# Tuning a minibinder against an Idiomarina RES domain protein

The target is a RES domain-containing protein from an unclassified Idiomarina, possibly just one domain of it.

Target sequence: MGYIRKMWVYRLSKTKYLDTSFSGEGARIAGGRWNNKGNACVYSSLSEAQAILEVLVHLQNDAPLDAYSFTRIKLEEDDVAVLPEAHWPASWNVETGSLDARRLGDGWLKSNDSLALLVPSVFTRHEKNCLINPNHPDLKSRLESVETWPYSFDDRLV

Starting 90-residue minibinder: GKSFEEEVEEFLSKKSEEQAETLLEALKELLKDEFSEEDLEKARKKFSSSKEIILYLVKKFPEFAEIMRGLIAISKDGKGAYGDAYLYNN

Here is the predicted structure of the unmutated complex.
């Protein structure tokens, strides 16, 4: 009922991990720019190109180029909040990560406020990445929209 | 406009006591190097609700205040503002 704006967000991951694409387990184990180890968080991007960039920088030299798959999930307007630029933590963009960024991300995850949060990317000036809280109660209904397809990195990208 | 204390109270008023307790425990762990267990014990003796404890700690410790400012900003100023981020999705 009524007008609700919707948007797709994209993840590029190894095909063998597709069944757990929205669990946030990888970030829970390793930590990320916006979460400490122990806190599950799903990292996604607003475009396929952004998702490719985020994976490409960490691609191992001998990685099989065809071992990857895209997943996308459709979010509703009310699912998504934006981290205002005035509140970007100091040094959020350093390579080793920022204590303040991880603290803010963990706080957002634990507050269970929005399903998703748009955060800046170190690779693009204006396009955002999208964090998804895997423990948010609204995720389950959005999973019905999930689409998945295989992806192979073009040899020229590596 | 509203004071920071009023904004924190408004933010917390939208949470159940269980949600506030979950947030308090998370903030305690996140900031364990910035305050002592004695500080938390003192607050728990003074206040029975997690919302009151959070408000007390926010007033006393700048690191609590900084995280809360970010969370409040996301909740109040971040919602409905994703139009620019929506440019190329649909």
């Amino acid at each position: 009922m009524g007008y609700i704006r919707k948007m797709w967000v994209y993840r590029l991951s190894k095909t063998k991990y597709l069944d757990t694409s929205f669990s946030g387990e990888g970030a829970r184990i390793a930590g990320g720019r916006w979460n400490n180890k122990g806190n599950a968080c799903v990292y996604s991007s607003l475009s396929e190109a952004q998702a490719i960039l985020e994976v490409l920088v960490h691609l191992q030299n001998d990685a099989p180029l065809d071992a990857y798959s895209f997943t996308r999930i459709k979010l509703e307007e009310d699912d998504v909040a934006v981290l205002p630029e005035a509140h970007w933590p100091a040094s959020w963009n350093v390579e080793t990560g920022s204590l303040d960024a991880r603290r803010l991300g963990d706080g957002w995850l634990k507050s269970n406020d929005s399903l998703a949060l748009l955060v800046p990317s170190v690779f693009t000036r204006h396009e955002k990445n999208c964090l998804i809280n895997p423990n948010h109660p609204d995720l389950k209904s959005r999973l019905e929209s999930v689409e998945t397809w295989p992806y192979s990195f073009d040899d020229r990208l590596v | 406009g509203k004071s920071f204390e009023e904004e924190v109270e408004e933010f917390l008023s939208k949470k159940s006591e269980e949600q506030a307790e979950t947030l308090l425990e998370a903030l305690k762990e996140l900031l364990k190097d910035e305050f002592s267990e004695e500080d938390l014990e003192k607050a728990r003796k003074k206040f029975s609700s997690s919302k009151e404890i959070i408000l007390y700690l926010v007033k006393k410790f700048p690191e609590f205040a900084e995280i809360m400012r970010g969370l409040i900003a996301i909740s109040k100023d971040g919602k409905g503002a994703y139009g620019d981020a929506y440019l190329y999705n649909n």

The site centred on a target helix carrying Arg103, Asp106, Gly107, Trp108 and Ser111, with Asp113 in the following loop and Val82, Leu83 and Pro84 alongside. The binder's second and fifth helices covered this surface, and its C-terminal end reached the target's N-terminal region.

All structures and binding effects here were computed, and none was measured. Each step changed the best design so far, called the parent.

## Step 1: Lys79Pro

Lys79Pro modified the binder's fifth helix, and predicted affinity fell sharply. The lysine had formed a salt bridge with target Asp113, whereas the variant could not be placed reliably. Proline lacks both the charge and a backbone NH, so it may also have distorted neighbouring Gly78, which hydrogen-bonded backbone to backbone with target Val82. The parent stayed.

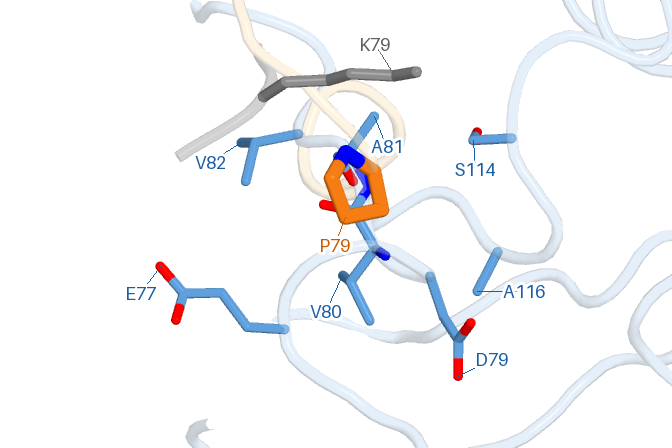
Lys79Pro overlaid on the parent's pose near target Val80, Ala81 and Val82, with the old side chain gray, the new one orange and target residues blue. These views use one predicted model apiece and draw its polar contacts as dashes; a bond that most other predictions lack is treated as absent in the text.

## Step 2: Lys15Arg

The Lys15Arg change seemed to do nothing for predicted binding. From this binder loop, arginine reproduced lysine's salt bridge with target Asp113 and its hydrogen bond to the Ser111 backbone, suggesting that either long cation fits. Binder Tyr88 picked up target His126 to no evident benefit, and lysine was kept.

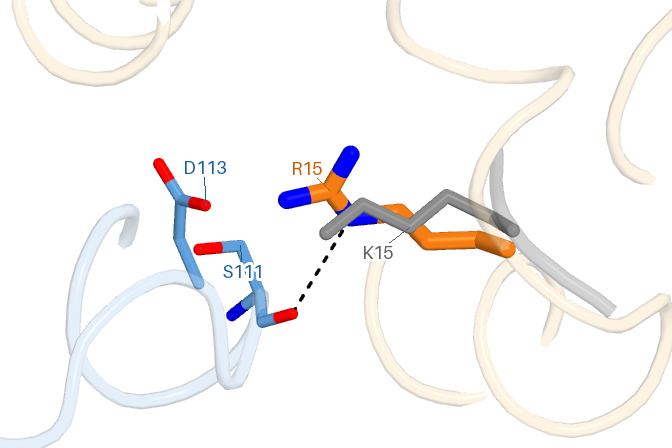
Lys15Arg with target Ser111 and Asp113.

## Step 3: Lys15Ile

With the parent as the baseline, Lys15Ile lowered predicted affinity. Isoleucine can make neither of lysine's polar interactions and found no lasting contact, while binder Leu23 came off target Ser111. Together with the arginine result, this pointed to a need for a positive hydrogen-bond donor here. The change was dropped.

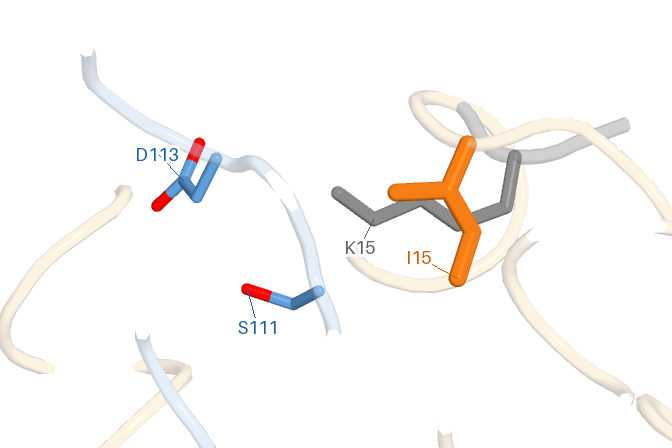
Lys15Ile beside target Ser111 and Asp113.

## Step 4: Lys79Phe

Lys79Phe underperformed the parent in the predictions. The binder adopted a different pose, with the ring against target Gly31 and Gly32 and the Asp113 salt bridge gone. Both replacements at 79 removed the charge, which probably helped locate this parent, so lysine stayed.

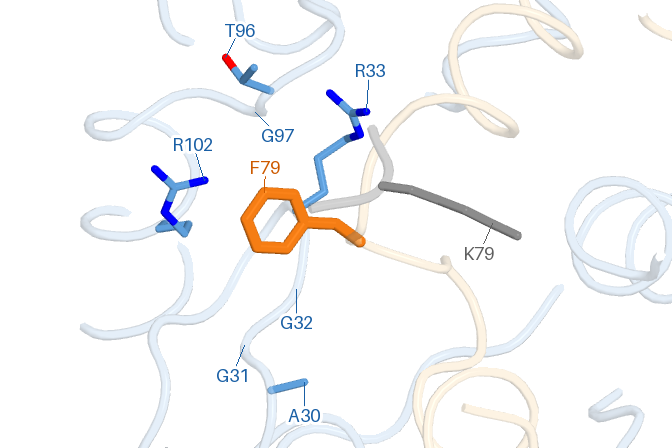
Lys79Phe near target Gly31 and Gly32, with the old binder overlaid on the new pose.

## Step 5: Leu30Ile

Modelled with the target, the Leu30Ile variant was seemingly a stronger binder. This second-helix position kept its backbone hydrogen bond to target Arg103 and its packing on Asp106, and now packed on Arg103 too. So did binder Glu34, already that arginine's salt-bridge partner. Branching nearer the backbone may have fitted the arginine's aliphatic stem better. This became the parent.

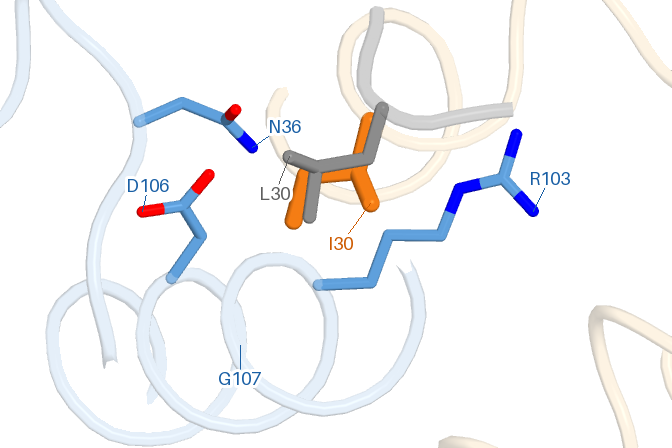
Leu30Ile with target Arg103, Asp106 and Gly107.

## Step 6: Ile30Arg + Leu71Phe

With Ile30Arg + Leu71Phe, predicted affinity dropped steeply, and no dependable pose emerged. Binder Ile30 had rested on target Arg103 and Asp106, and Leu71, in the fifth helix, on Gly107 and Trp108. Charge repulsion from Arg103 or crowding by the ring could have been responsible, but the pair did not separate them. Neither was kept.

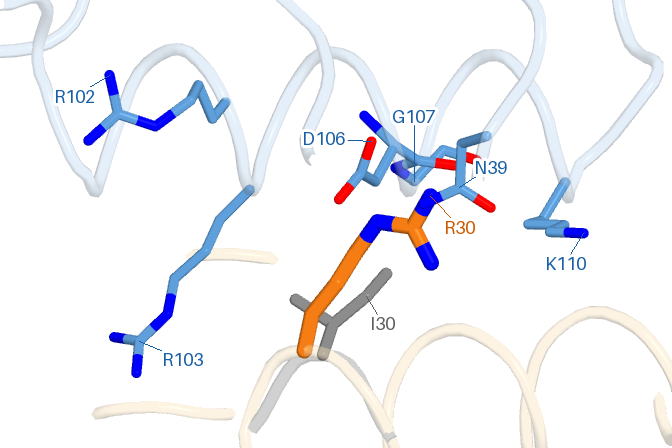
Ile30Arg overlaid on the parent's pose near target Arg103, Asp106 and Lys110.

## Step 7: Asp77Trp

Asp77Trp appeared to leave computed binding where it was. Old and new side chains in the fifth helix only grazed target Pro84, so the large ring gained no useful surface. Binder Lys15 lost its hydrogen bond to the target Ser111 backbone without clear cost. Aspartate remained.

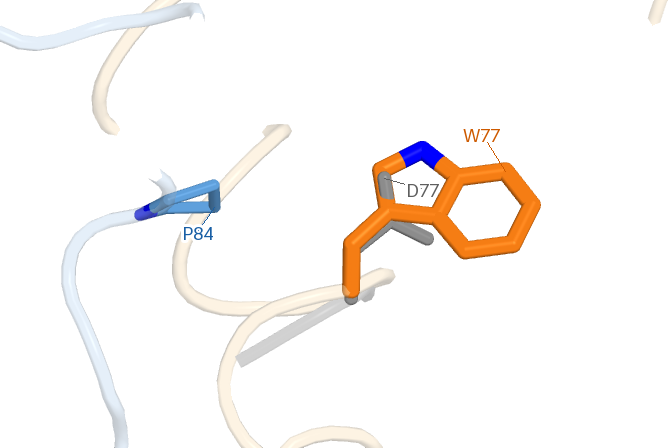
Asp77Trp next to target Pro84.

## Step 8: Ile74Tyr

Relative to the parent, Ile74Tyr greatly reduced predicted affinity. The fifth-helix isoleucine had sat in a hydrophobic patch formed by target Leu83, Trp108 and Leu117. Tyrosine ended up in another pose altogether, hydrogen-bonding to target Glu54 and lying against Val57, His58, Val122 and Phe123. The original patch probably could not accommodate it, and the change was rejected.

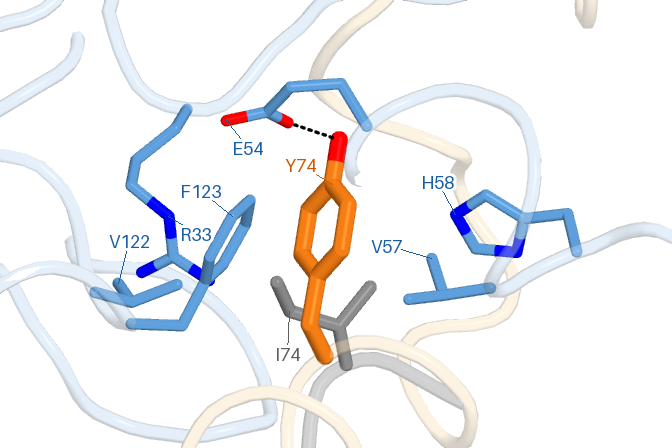
Ile74Tyr among target Glu54, Val57, His58, Val122 and Phe123, with the old binder overlaid on the new pose.

## Step 9: Asp84Lys + Asn90Gln

Asp84Lys + Asn90Gln outperformed the parent in predicted binding. Neither C-terminal position had held a steady contact in that parent. Now binder Lys84, in the sixth helix, brushed target Glu77 and Asp78, and the Gln90 backbone hydrogen-bonded to target Arg5.

The pose also shifted. Binder Lys79 gained packing on target Asp113 and Ser114 and a hydrogen bond to the Asp113 backbone, while binder Tyr82 left target Glu77 and Val80. Reversing a negative charge near acidic residues plausibly helped, but neither change was tested alone. Both were carried forward.

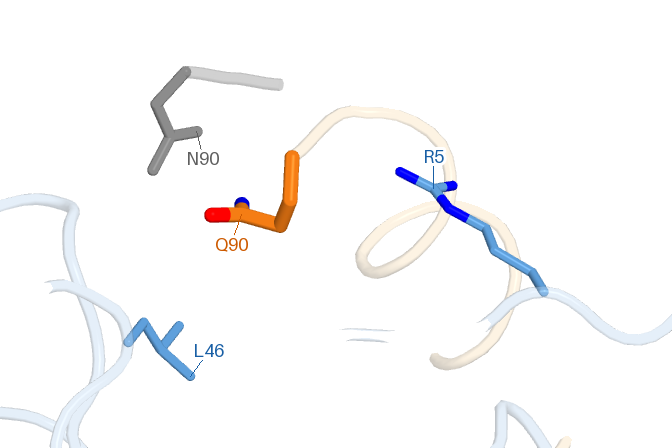
Asn90Gln near target Arg5 and Leu46, with the old binder overlaid on the new pose.

## Step 10: Ile67His

The Ile67His variant looked like a weaker binder in the model. Histidine kept this fifth-helix position's packing on target Arg103 and added a hydrogen bond to its backbone. Binder Ile74 gained target Leu104, while Lys79 lost its packing on Asp113. The new bond may not have repaid the cost of burying a polar ring, and isoleucine stayed.

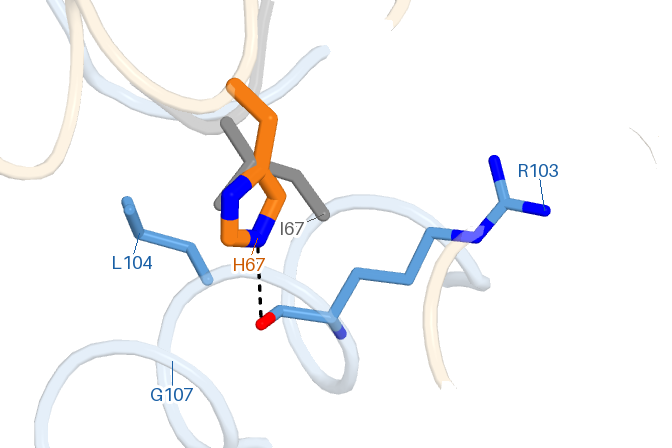
Ile67His with target Arg103, Leu104 and Gly107.

## Step 11: Ala73Met

Ala73Met lengthened a side chain in the fifth helix, and computed affinity fell. Alanine had touched both target Pro84 and His87, but methionine held only His87. The long chain was perhaps a poor fit close against the proline, and it was not kept.

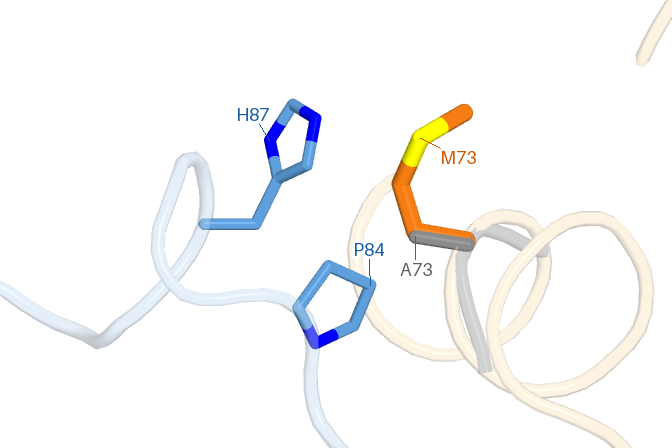
Ala73Met with target Pro84 and His87.

## Step 12: Phe11Tyr

The Phe11Tyr change seemed to help predicted binding. Phenylalanine, in the first helix, had made no consistent target contact. Tyrosine packed on target Asp113 and hydrogen-bonded to it, presumably through the added hydroxyl. Binder Lys79 lost its Asp113 contacts, salt bridge included, so that pairing was apparently dispensable with tyrosine present. This became the parent.

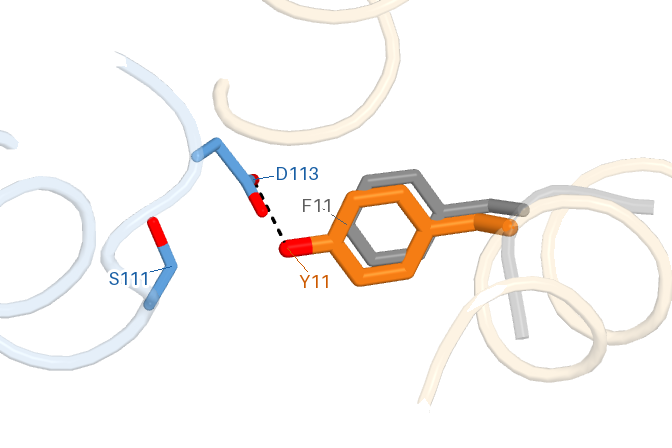
Phe11Tyr near target Ser111 and Asp113.

## Step 13: Leu71Tyr

Against that baseline, Leu71Tyr cut predicted affinity severely. Tyrosine hydrogen-bonded to the backbones of target Arg103 and Gly107 and packed on Leu104 and Gly107, but lost leucine's contact with Trp108. Binder Ile30 regained a backbone bond to Arg103 that had lapsed, while Tyr88 lost its bond to target Glu77.

Glycine lets helices approach closely, so a ring may have been too bulky here. That would also fit the earlier pair containing Leu71Phe. Leucine stayed.

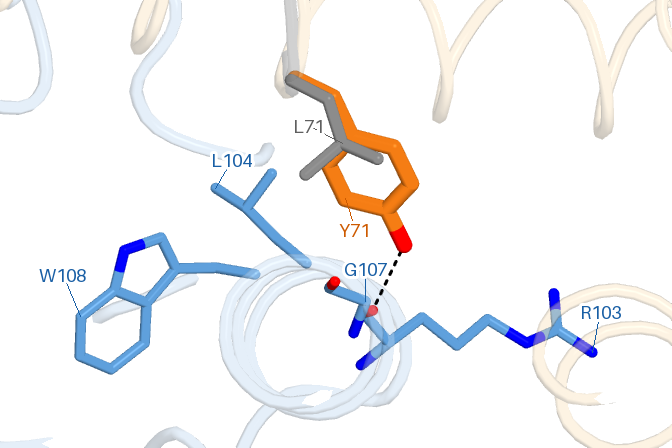
Leu71Tyr with target Arg103, Leu104, Gly107 and Trp108.

## Step 14: Glu63Lys + Tyr86Glu

Glu63Lys + Tyr86Glu roughly matched the parent in the predictions. In the fifth helix, position 63 went from skimming target Arg103 to forming a salt bridge with Asp100. In the sixth, Tyr86 had packed on target Val82, Leu118 and Lys128, whereas glutamate only just reached Arg5 and Lys6. The pose shifted and nearby contacts rearranged. A gain and a loss may have cancelled, though the pair could not establish that. The parent was retained.

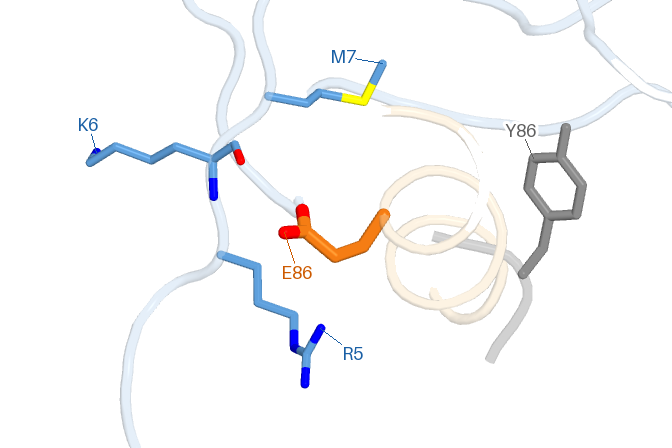
Tyr86Glu near target Arg5, Lys6 and Met7, with the old binder overlaid on the new pose.

## Step 15: Ile67Glu + Ile74Thr

The Ile67Glu + Ile74Thr variant came out as a far weaker predicted binder, with no trustworthy placement. The isoleucines had covered target Arg103 and the Leu83, Trp108 and Leu117 patch, respectively. Making both polar probably stripped too much hydrophobic surface from the fifth helix, though their separate shares were unknown. Both changes were discarded.

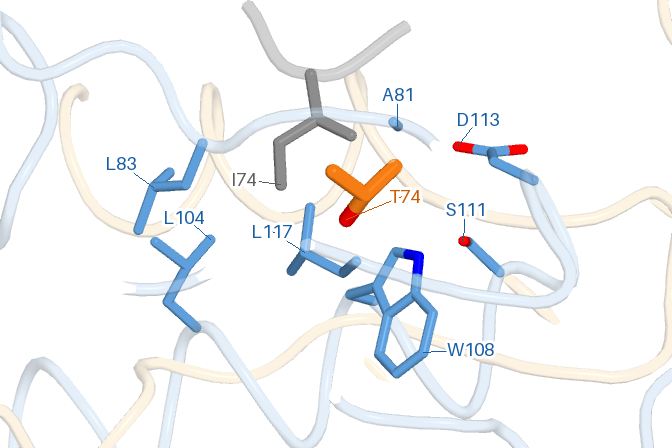
Ile74Thr overlaid on the parent's pose near target Leu83, Trp108 and Leu117.

## Step 16: Leu31Gln

Leu31Gln altered the second helix, and modelled affinity declined. Glutamine still packed on target Arg103, so the local contacts did not explain the result. Farther off, binder Tyr82, Leu87 and Tyr88 lost their contacts with target Pro84, Val80 and Glu77, the first two finding new partners. Leucine may have supported the binder's own packing better, and it stayed.

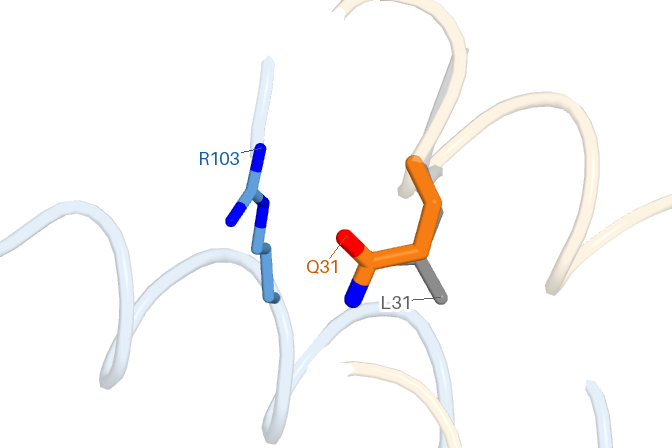
Leu31Gln against target Arg103.

## Step 17: Ala73Val

Ala73Val seemed to make no real difference to predicted binding. Valine preserved alanine's contacts with target Pro84 and His87. Unlike methionine, it was apparently compact enough to fit, but it offered no advantage, so alanine remained.

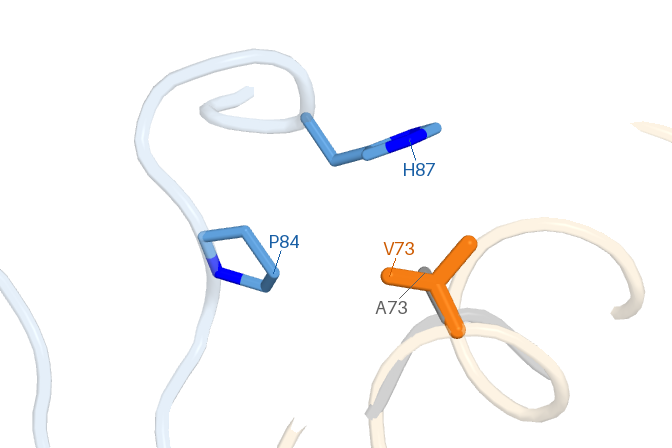
Ala73Val with target Pro84 and His87.

## The final design and what this target wants

The best design came from step 12 and carried Phe11Tyr + Leu30Ile + Asp84Lys + Asn90Gln. It was predicted to bind far better than the start, with a confidently modelled interface.

Final sequence: GKSFEEEVEEYLSKKSEEQAETLLEALKEILKDEFSEEDLEKARKKFSSSKEIILYLVKKFPEFAEIMRGLIAISKDGKGAYGKAYLYNQ

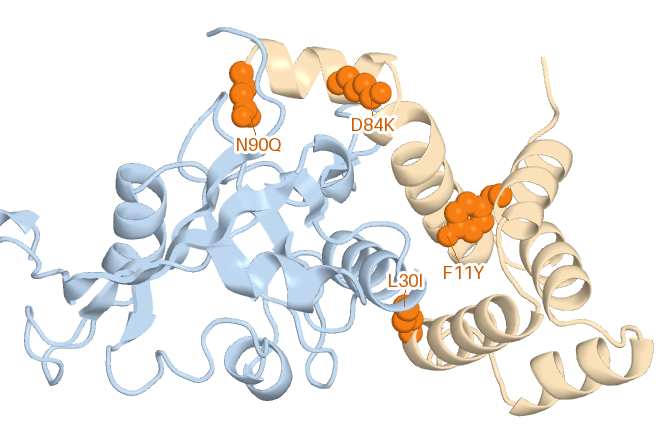
The whole final complex, with the target pale blue, the binder pale orange and side chains that differ from the start as orange spheres.

The predictions favored an aliphatic centre: binder Leu71 on target Gly107 and Trp108, and Ile74 on Leu83, Trp108 and Leu117. Beside it, binder Gly78 bonded to the target Val82 backbone, and a small residue at 73, alanine or valine, fitted against Pro84 and His87. Around target Arg103, they favored nonpolar Ile30, Leu31 and Ile67, with binder Glu34 supplying the countercharge.

At target Asp113 and Ser111, the preferred partners were binder Tyr11 and a lysine or arginine at 15. Binder Lys84 and Gln90 were supported only as a pair.

The predictions argued against tyrosine at binder 71 or 74, polar replacements at 31 or 67, methionine at 73, isoleucine at 15, and proline or phenylalanine at 79. Extra hydrogen bonds did not rescue variants that disturbed the hydrophobic centre.